Recognition of a YaeQ family protein by a small binder

The target, a YaeQ family protein from Pseudomonadota, poses two chemical problems at one site. An exposed strand edge offers backbone hydrogen bonds, while the neighboring helix and loops mix nonpolar side chains with charges of both signs. A 75-residue minibinder meets this surface with its third strand and its helix. No binding is measured here; all structures and outcomes come from a predictive model.

Target sequence: MRLSPHKPSVGAADKIRIVAFALNAHEHLEMTKGLSTDDEPDIWQKSLSGELDVWVALGLPSEKVMRQSCGKADKVIVYSYGGRTAEIWWDKINNSTTRFDNLQVINFSETDTGALAQLASRTMKLQINIQEGDVMVSVDDSVVYVTPTKWKSAA

Starting binder: MEEESEEEFEYEAEKGNAKVTVYRVRRDDDDDDGDDSTTTTFEIEFDDEEAEDNPEDFRDLLIALAQIMAEALRQ

Modelled complex:
Amino acid sequence: MRLSPHKPSVGAADKIRIVAFALNAHEHLEMTKGLSTDDEPDIWQKSLSGELDVWVALGLPSEKVMRQSCGKADKVIVYSYGGRTAEIWWDKINNSTTRFDNLQVINFSETDTGALAQLASRTMKLQINIQEGDVMVSVDDSVVYVTPTKWKSAA
Amino acid sequence: MEEESEEEFEYEAEKGNAKVTVYRVRRDDDDDDGDDSTTTTFEIEFDDEEAEDNPEDFRDLLIALAQIMAEALRQ
Repeated sequence: MRLSPHKPSVGAADKIRIVAFALNAHEHLEMTKGLSTDDEPDIWQKSLSGELDVWVALGLPSEKVMRQSCGKADKVIVYSYGGRTAEIWWDKINNSTTRFDNLQVINFSETDTGALAQLASRTMKLQINIQEGDVMVSVDDSVVYVTPTKWKSAA
Repeated sequence: MEEESEEEFEYEAEKGNAKVTVYRVRRDDDDDDGDDSTTTTFEIEFDDEEAEDNPEDFRDLLIALAQIMAEALRQ
């Protein structure tokens, strides 16, 4: 069954999730169901003792959620996206994040996420190349380059 | 000139409708080229026909892909 363009950002969100996973890939990294509970990120890495080494969130979390995440994990990475909506979010919240020494905020541009979304409807085989934080995603003749932008670095 | 020992390490794993192959290529540089730049490639194959009809199944597919990607790095 084929529906017309009906879920414009679903493919993009899924592609962003896999890209974020690949950028942080580690033998102990895990992807969650992504139900957005306050206690569970989209991606995390746990130590052998069960402590949270890495917490990765996708989207535009509140200051409260970021504060809680930074208190729970050694390293927190937020991958924001959504174009103007993400910019507005960042304008509102960035000043409150300066105290979090273990937080990174990295943005995927609307151009890059839009290009990723268009790949989803035509792919049975996806290739993700990562070199020094730069990402190339390709399917058949199509290539998308993703260059994440740091909006906040850890201290 | 730079295929020096740039052997591609290859690992494949499958689960259900998903298959992931990981290639790691370490390029020996010309001298001073910032050391051995390493490129990691994840080649991901999945049958999205089932996932297209079931959002929950698609999410489970992504989780399986991630598990395979992590497993490949353990090798």

Each trial alters the working design, the best binder so far. Substituted residues always belong to the binder.

Trial 1 changes Ser37 to Ala and Glu45 to Asp. Ser37 grazes target Gln131 and Glu132, and Glu45 forms a salt bridge with target Lys125. The variant's predicted affinity roughly matches that of the working design, which is retained. Asp45 still lies against the lysine but loses the bridge, suggesting that this ion pair contributes little.

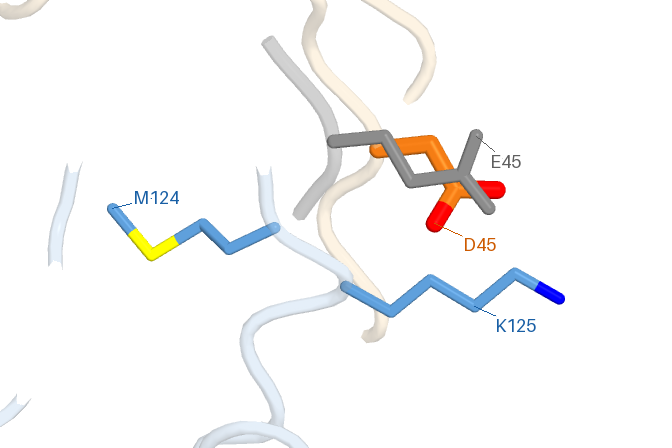
Glu45 to Asp beside target Met124 and Lys125, with the old side chain gray, the new one orange and target residues blue. Dashes in these pictures mark polar contacts in a single prediction; a bond that most other predictions lack is treated as absent in the text.

Trial 2 changes Phe58 to His, Leu73 to Lys and Arg74 to Asn. On the target, Phe58 touches Asp14, Leu73 touches Ala25 and His26, and Arg74 holds Glu27 by a salt bridge and a hydrogen bond to its backbone. If you make these substitutions, predicted binding goes down. The model cannot place the binder reliably, so no contact explains the loss.

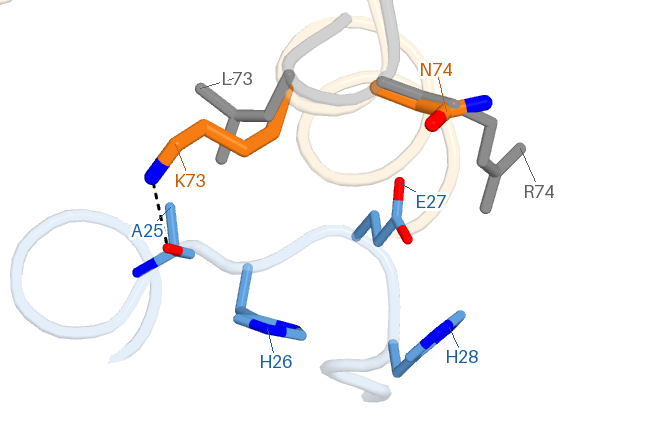
Leu73 to Lys and Arg74 to Asn near target Ala25, His26 and Glu27.

Trial 3 changes Phe42 to Leu, Arg59 to Asn and Leu62 to Ile. Phe42 rests on target Ala22, Arg59 hydrogen-bonds to the backbone of target Lys33, and Leu62 meets target Asp14 and Ile18. Bearing these substitutions, the binder is predicted to bind less strongly. Again no dependable pose emerges, and the three effects cannot be separated.

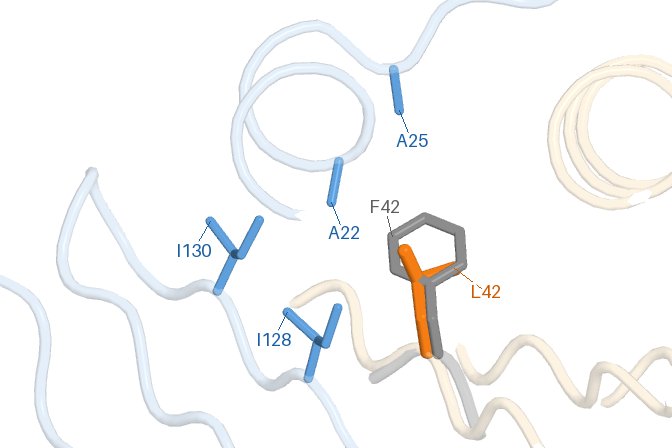
Phe42 to Leu among target Ala22, Ala25, Ile128 and Ile130.

Trial 4 changes Glu43, which brushes target Leu126, to Asp, and Glu45, the partner of target Lys125, to Arg. When both are applied, the modelled association persists almost unchanged, and neither is kept. Arg45 sits against the lysine despite their like charges, another sign that charge matters little here.

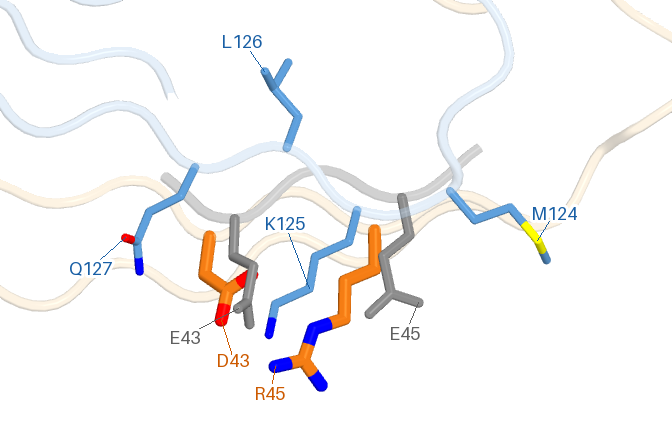
Glu43 to Asp and Glu45 to Arg along target Met124 through Gln127.

Trial 5 combines Glu45 to Asp, opposite target Lys125, with Leu62 to Phe and Ala66 to Leu. Leu62 contacts target Asp14 and Ile18, and Ala66 fits against target Phe21 and Met31. Computed affinity decreases. Leu66 keeps both partners, but Phe62 keeps only Ile18, and binder Asp60 loses its salt bridge to target Lys33. The added bulk may keep the helix from seating closely.

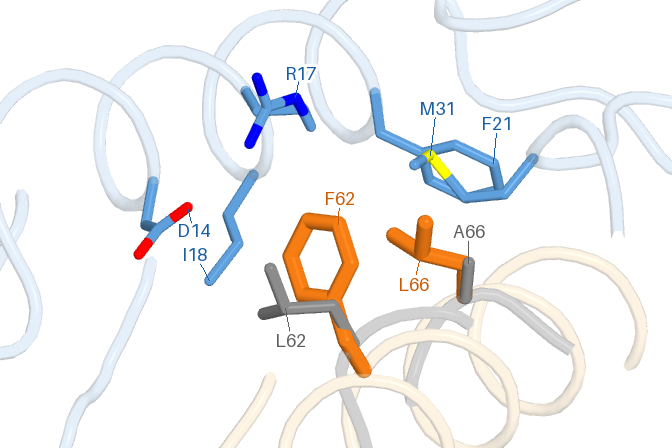
Leu62 to Phe and Ala66 to Leu facing target Asp14, Ile18, Phe21 and Met31.

Trial 6 changes Glu43 to Asn and Phe46 to Leu. Glu43 only skims target Leu126, while Phe46 pairs with target Met124 backbone to backbone. If you make both changes, predicted binding goes up, and this becomes the working design. Asn43 hydrogen-bonds to target Gln127, and Leu46 adds packing against Met124. Binder Ile44 and Leu65 also reach target Ile128 and Ile18, respectively. The strand seems better seated, though either substitution could be responsible.

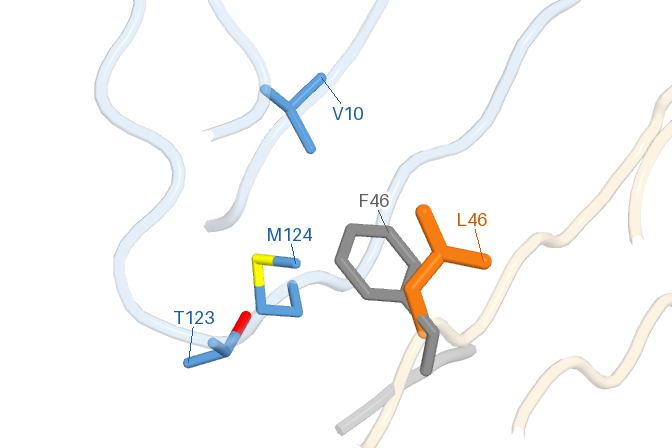
Phe46 to Leu near target Val10, Thr123 and Met124.

Trial 7 changes Thr39 to Ile and Ile44 to Leu. Thr39 lightly touches target Ile130 and Gln131, and Ile44 nestles against target Leu126 and Ile128. With this pair, the binder is expected to bind less strongly. Ile39 rests on Gln131, but Leu44 loses Ile128, and binder Leu62 and Leu65 lose target Ile18. Moving the side-chain branch at position 44 may disturb this nonpolar cluster.

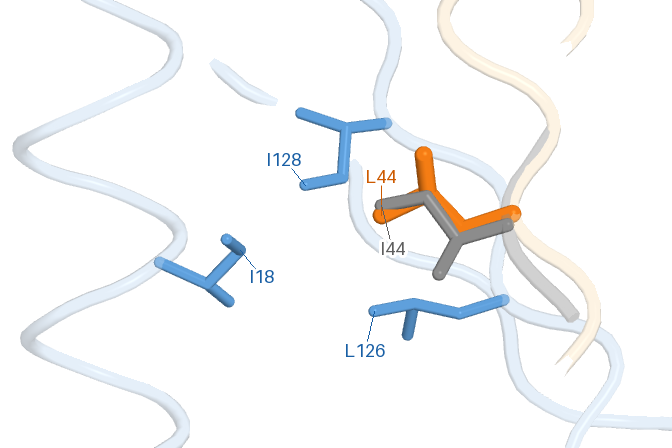
Ile44 to Leu among target Ile18, Leu126 and Ile128.

Trial 8 changes Asp57 to Ala and Phe58 to Arg. Asp57 has no lasting target contact, and Phe58 now lies against target Val10 and Asp14. When these are applied, the modelled association strengthens, and both are carried forward. Arg58 forms a salt bridge with Asp14, a plausible source of the gain. Ala57 remains out of steady contact but could help by favoring the helix.

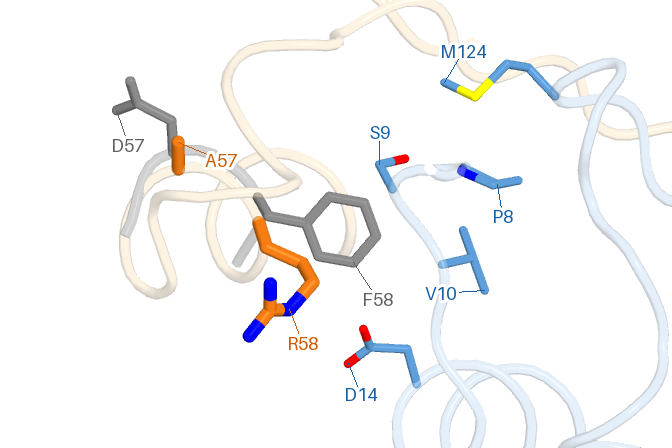
Asp57 to Ala and Phe58 to Arg, with target Ser9, Val10 and Asp14.

Trial 9 pairs Ile44 to Leu, beside target Leu126 and Ile128, with Ala66 to Gly, beside target Phe21 and Met31. The variant has lower predicted affinity than the working design. Leu44 again loses Ile128, and Gly66 scarcely reaches the target. Both probably loosen the packing, and glycine may also destabilize the helix.

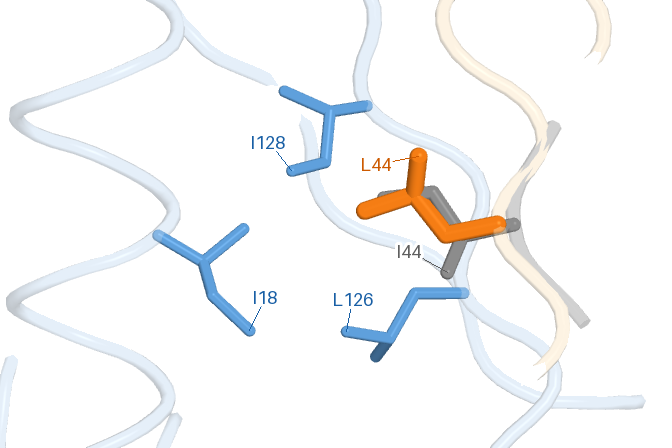
Ile44 to Leu opposite target Ile18, Leu126 and Ile128.

Trial 10 changes Ile44 to Val and Glu45 to Asp, shortening side chains that together touch target Lys125, Leu126 and Ile128. If you shorten both, predicted binding falls sharply. Val44 keeps its backbone hydrogen bonding but packs against neither Leu126 nor Ile128. Since Asp45 still meets Lys125 and is tolerated in trial 1, valine is the likelier cause.

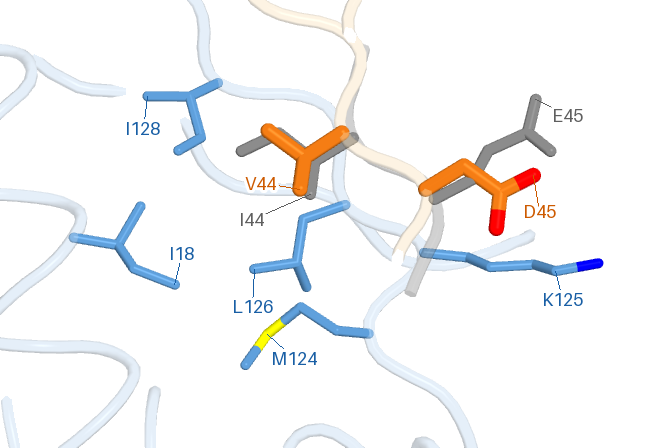
Ile44 to Val and Glu45 to Asp near target Lys125, Leu126 and Ile128.

Trial 11 changes Arg59 to Glu and Arg74 to Lys. The arginines hydrogen-bond to the target backbone at Lys33 and Glu27, respectively, and Arg59 lies near the like charge of target Arg17. So altered, the binder has about the same predicted binding strength, and the working design stands. Glu59 forms a salt bridge with Arg17 and Lys74 still touches Glu27, but both hydrogen bonds disappear. Gains and losses may cancel.

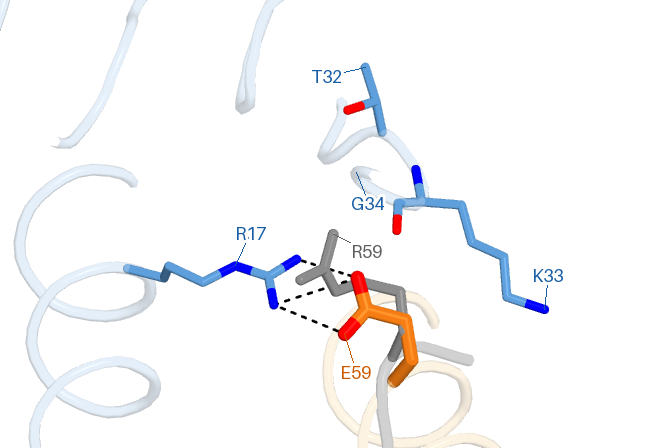
Arg59 to Glu near target Arg17 and Lys33.

Trial 12 changes Asp48 to Lys and Glu52 to Asp in a binder loop. Asp48 grazes target Ser9 and Met124, and Glu52 rests on target His6 and Lys7. When both are applied, the association is expected to weaken greatly. Lys48 lies against target Ser121 and Met124, while Asp52 has no stable partner. Reversed charge at one position or lost reach at the other could be the cause.

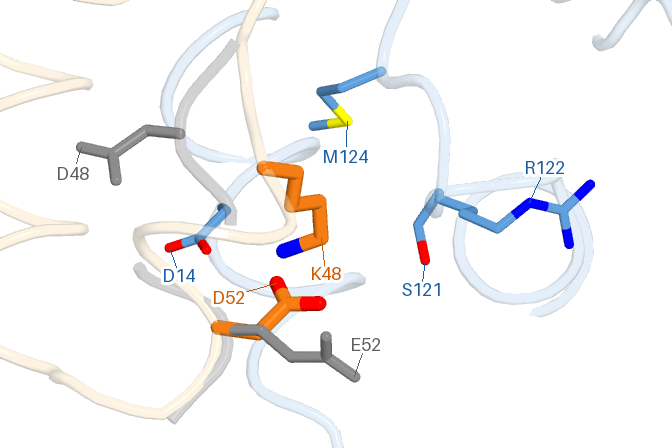
Asp48 to Lys and Glu52 to Asp, with target Ser121, Arg122 and Met124, and the old binder overlaid on the new pose.

Trial 13 changes Ile44 to Trp, against target Leu126 and Ile128, and Glu45 to Asp, against target Lys125. Computed affinity decreases greatly. Those contacts survive and Trp44 also reaches target Ile18, but binder Leu65 loses Ile18 and binder Asn43 loses its hydrogen bond. Taken with leucine and valine, this suggests that position 44 depends on shape as well as hydrophobicity.

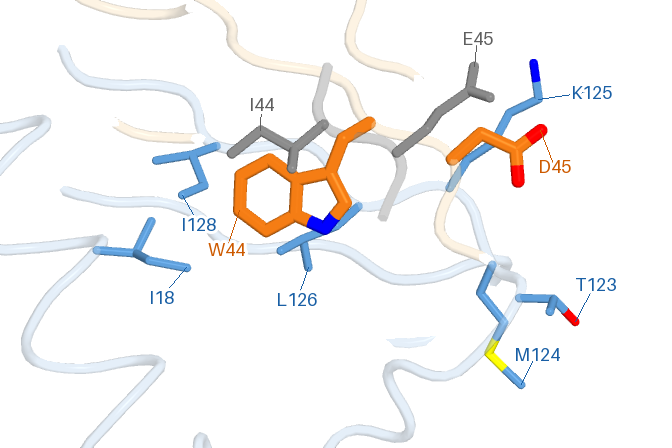
Ile44 to Trp and Glu45 to Asp near target Ile18, Lys125, Leu126 and Ile128.

Trial 14 changes Leu46, which leans on target Met124, to Met, and Ala66, which meets target Phe21 and Met31, to Gly. If you make this pair, predicted binding goes down. Met46 retains only its backbone pairing, and Gly66 makes only glancing contact. Lost packing at either position may explain the decline.

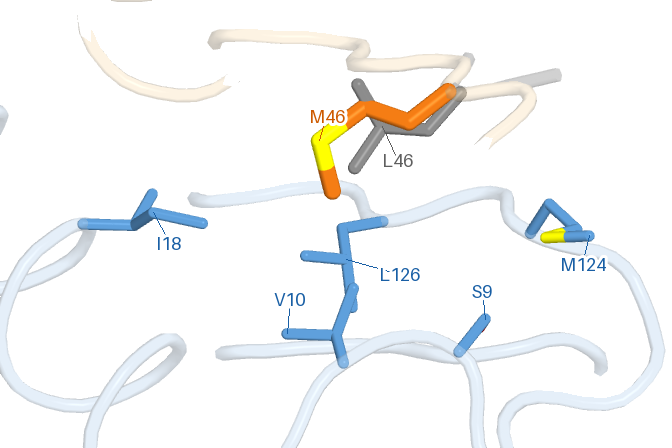
Leu46 to Met near target Val10, Met124 and Leu126.

Trial 15 changes Leu46 to Phe, Arg59 to Tyr and Leu73 to Ala. On the target, Leu46 touches Met124, Arg59 engages Lys33 close to Arg17, and Leu73 covers Ala25 and His26. Bearing all three, the binder is predicted to bind more strongly and becomes the working design. Phe46 now contacts target Val10 as well as Met124, and Ala73 keeps both partners. Tyr59 gives up a hydrogen bond but lies against target Lys33 and Leu35 without repelling Arg17. Broader packing and less repulsion probably help, though no substitution is tested alone.

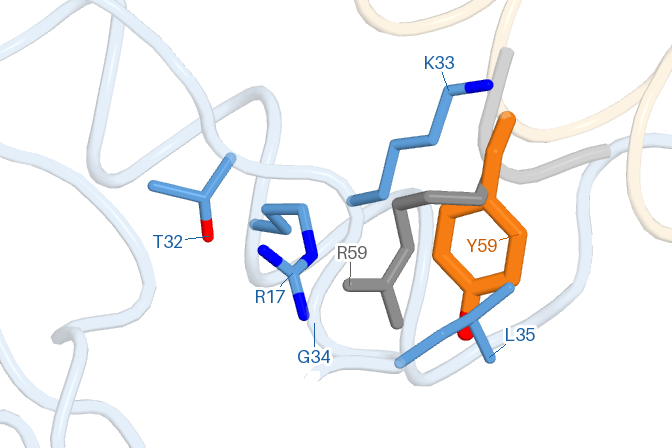
Arg59 to Tyr near target Arg17, Lys33 and Leu35.

Trial 16 changes Thr41 to Ser and Ala70 to Leu. Thr41 touches target Gln127 and hydrogen-bonds to target Asn129, while Ala70 fits against target Phe21 and Glu27. When these are applied, the modelled association weakens greatly. Crowding by leucine or loss of the threonine methyl is conceivable, but there is no reliable pose to show either.

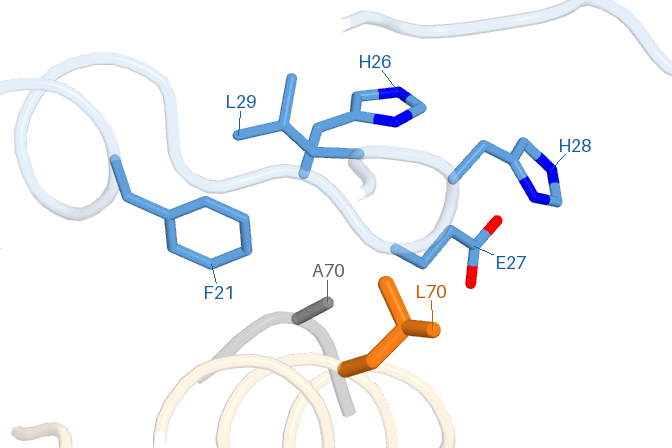
Ala70 to Leu near target Phe21, Glu27 and Leu29.

The best design is that of trial 15, which has a confidently modelled interface and is predicted to bind far better than the start. It carries Glu43 to Asn, Asp57 to Ala, Phe58 to Arg, Arg59 to Tyr and Leu73 to Ala, with Phe46 restored.

Final binder: MEEESEEEFEYEAEKGNAKVTVYRVRRDDDDDDGDDSTTTTFNIEFDDEEAEDNPEARYDLLIALAQIMAEAARQ

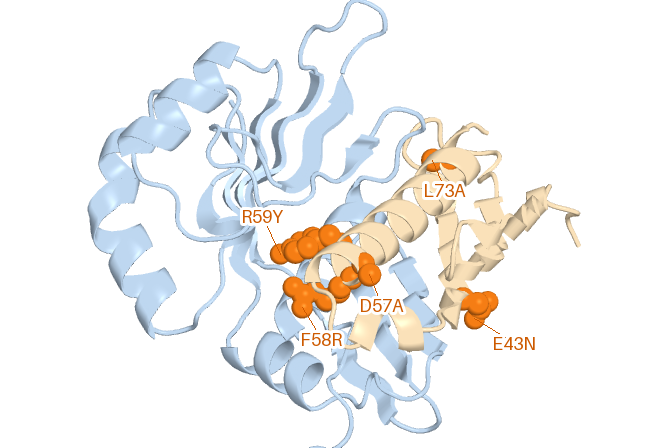
The final complex, with the target pale blue, the binder pale orange and side chains that differ from the start as orange spheres.

The predictions favor a binder strand whose positions 40, 42, 44 and 46 pair with the target backbone at Ile130, Ile128, Leu126 and Met124. Its preferred side chains are Phe42, Ile44 and Phe or Leu at 46 for nonpolar packing, with Thr41 and Asn43 for hydrogen bonds. Charge at 45 seems unimportant. On the binder helix, they favor Arg58 opposite target Asp14, Tyr59 against target Lys33 and Leu35, Leu62 on target Ile18, and alanine at 66, 70 and 73.

With the caution that every trial combines substitutions, the predictions argue against replacing binder Ile44 with Leu, Val or Trp, placing glycine at 66, enlarging 62, 66 or 70, and introducing Lys48 and Asp52 together in the loop.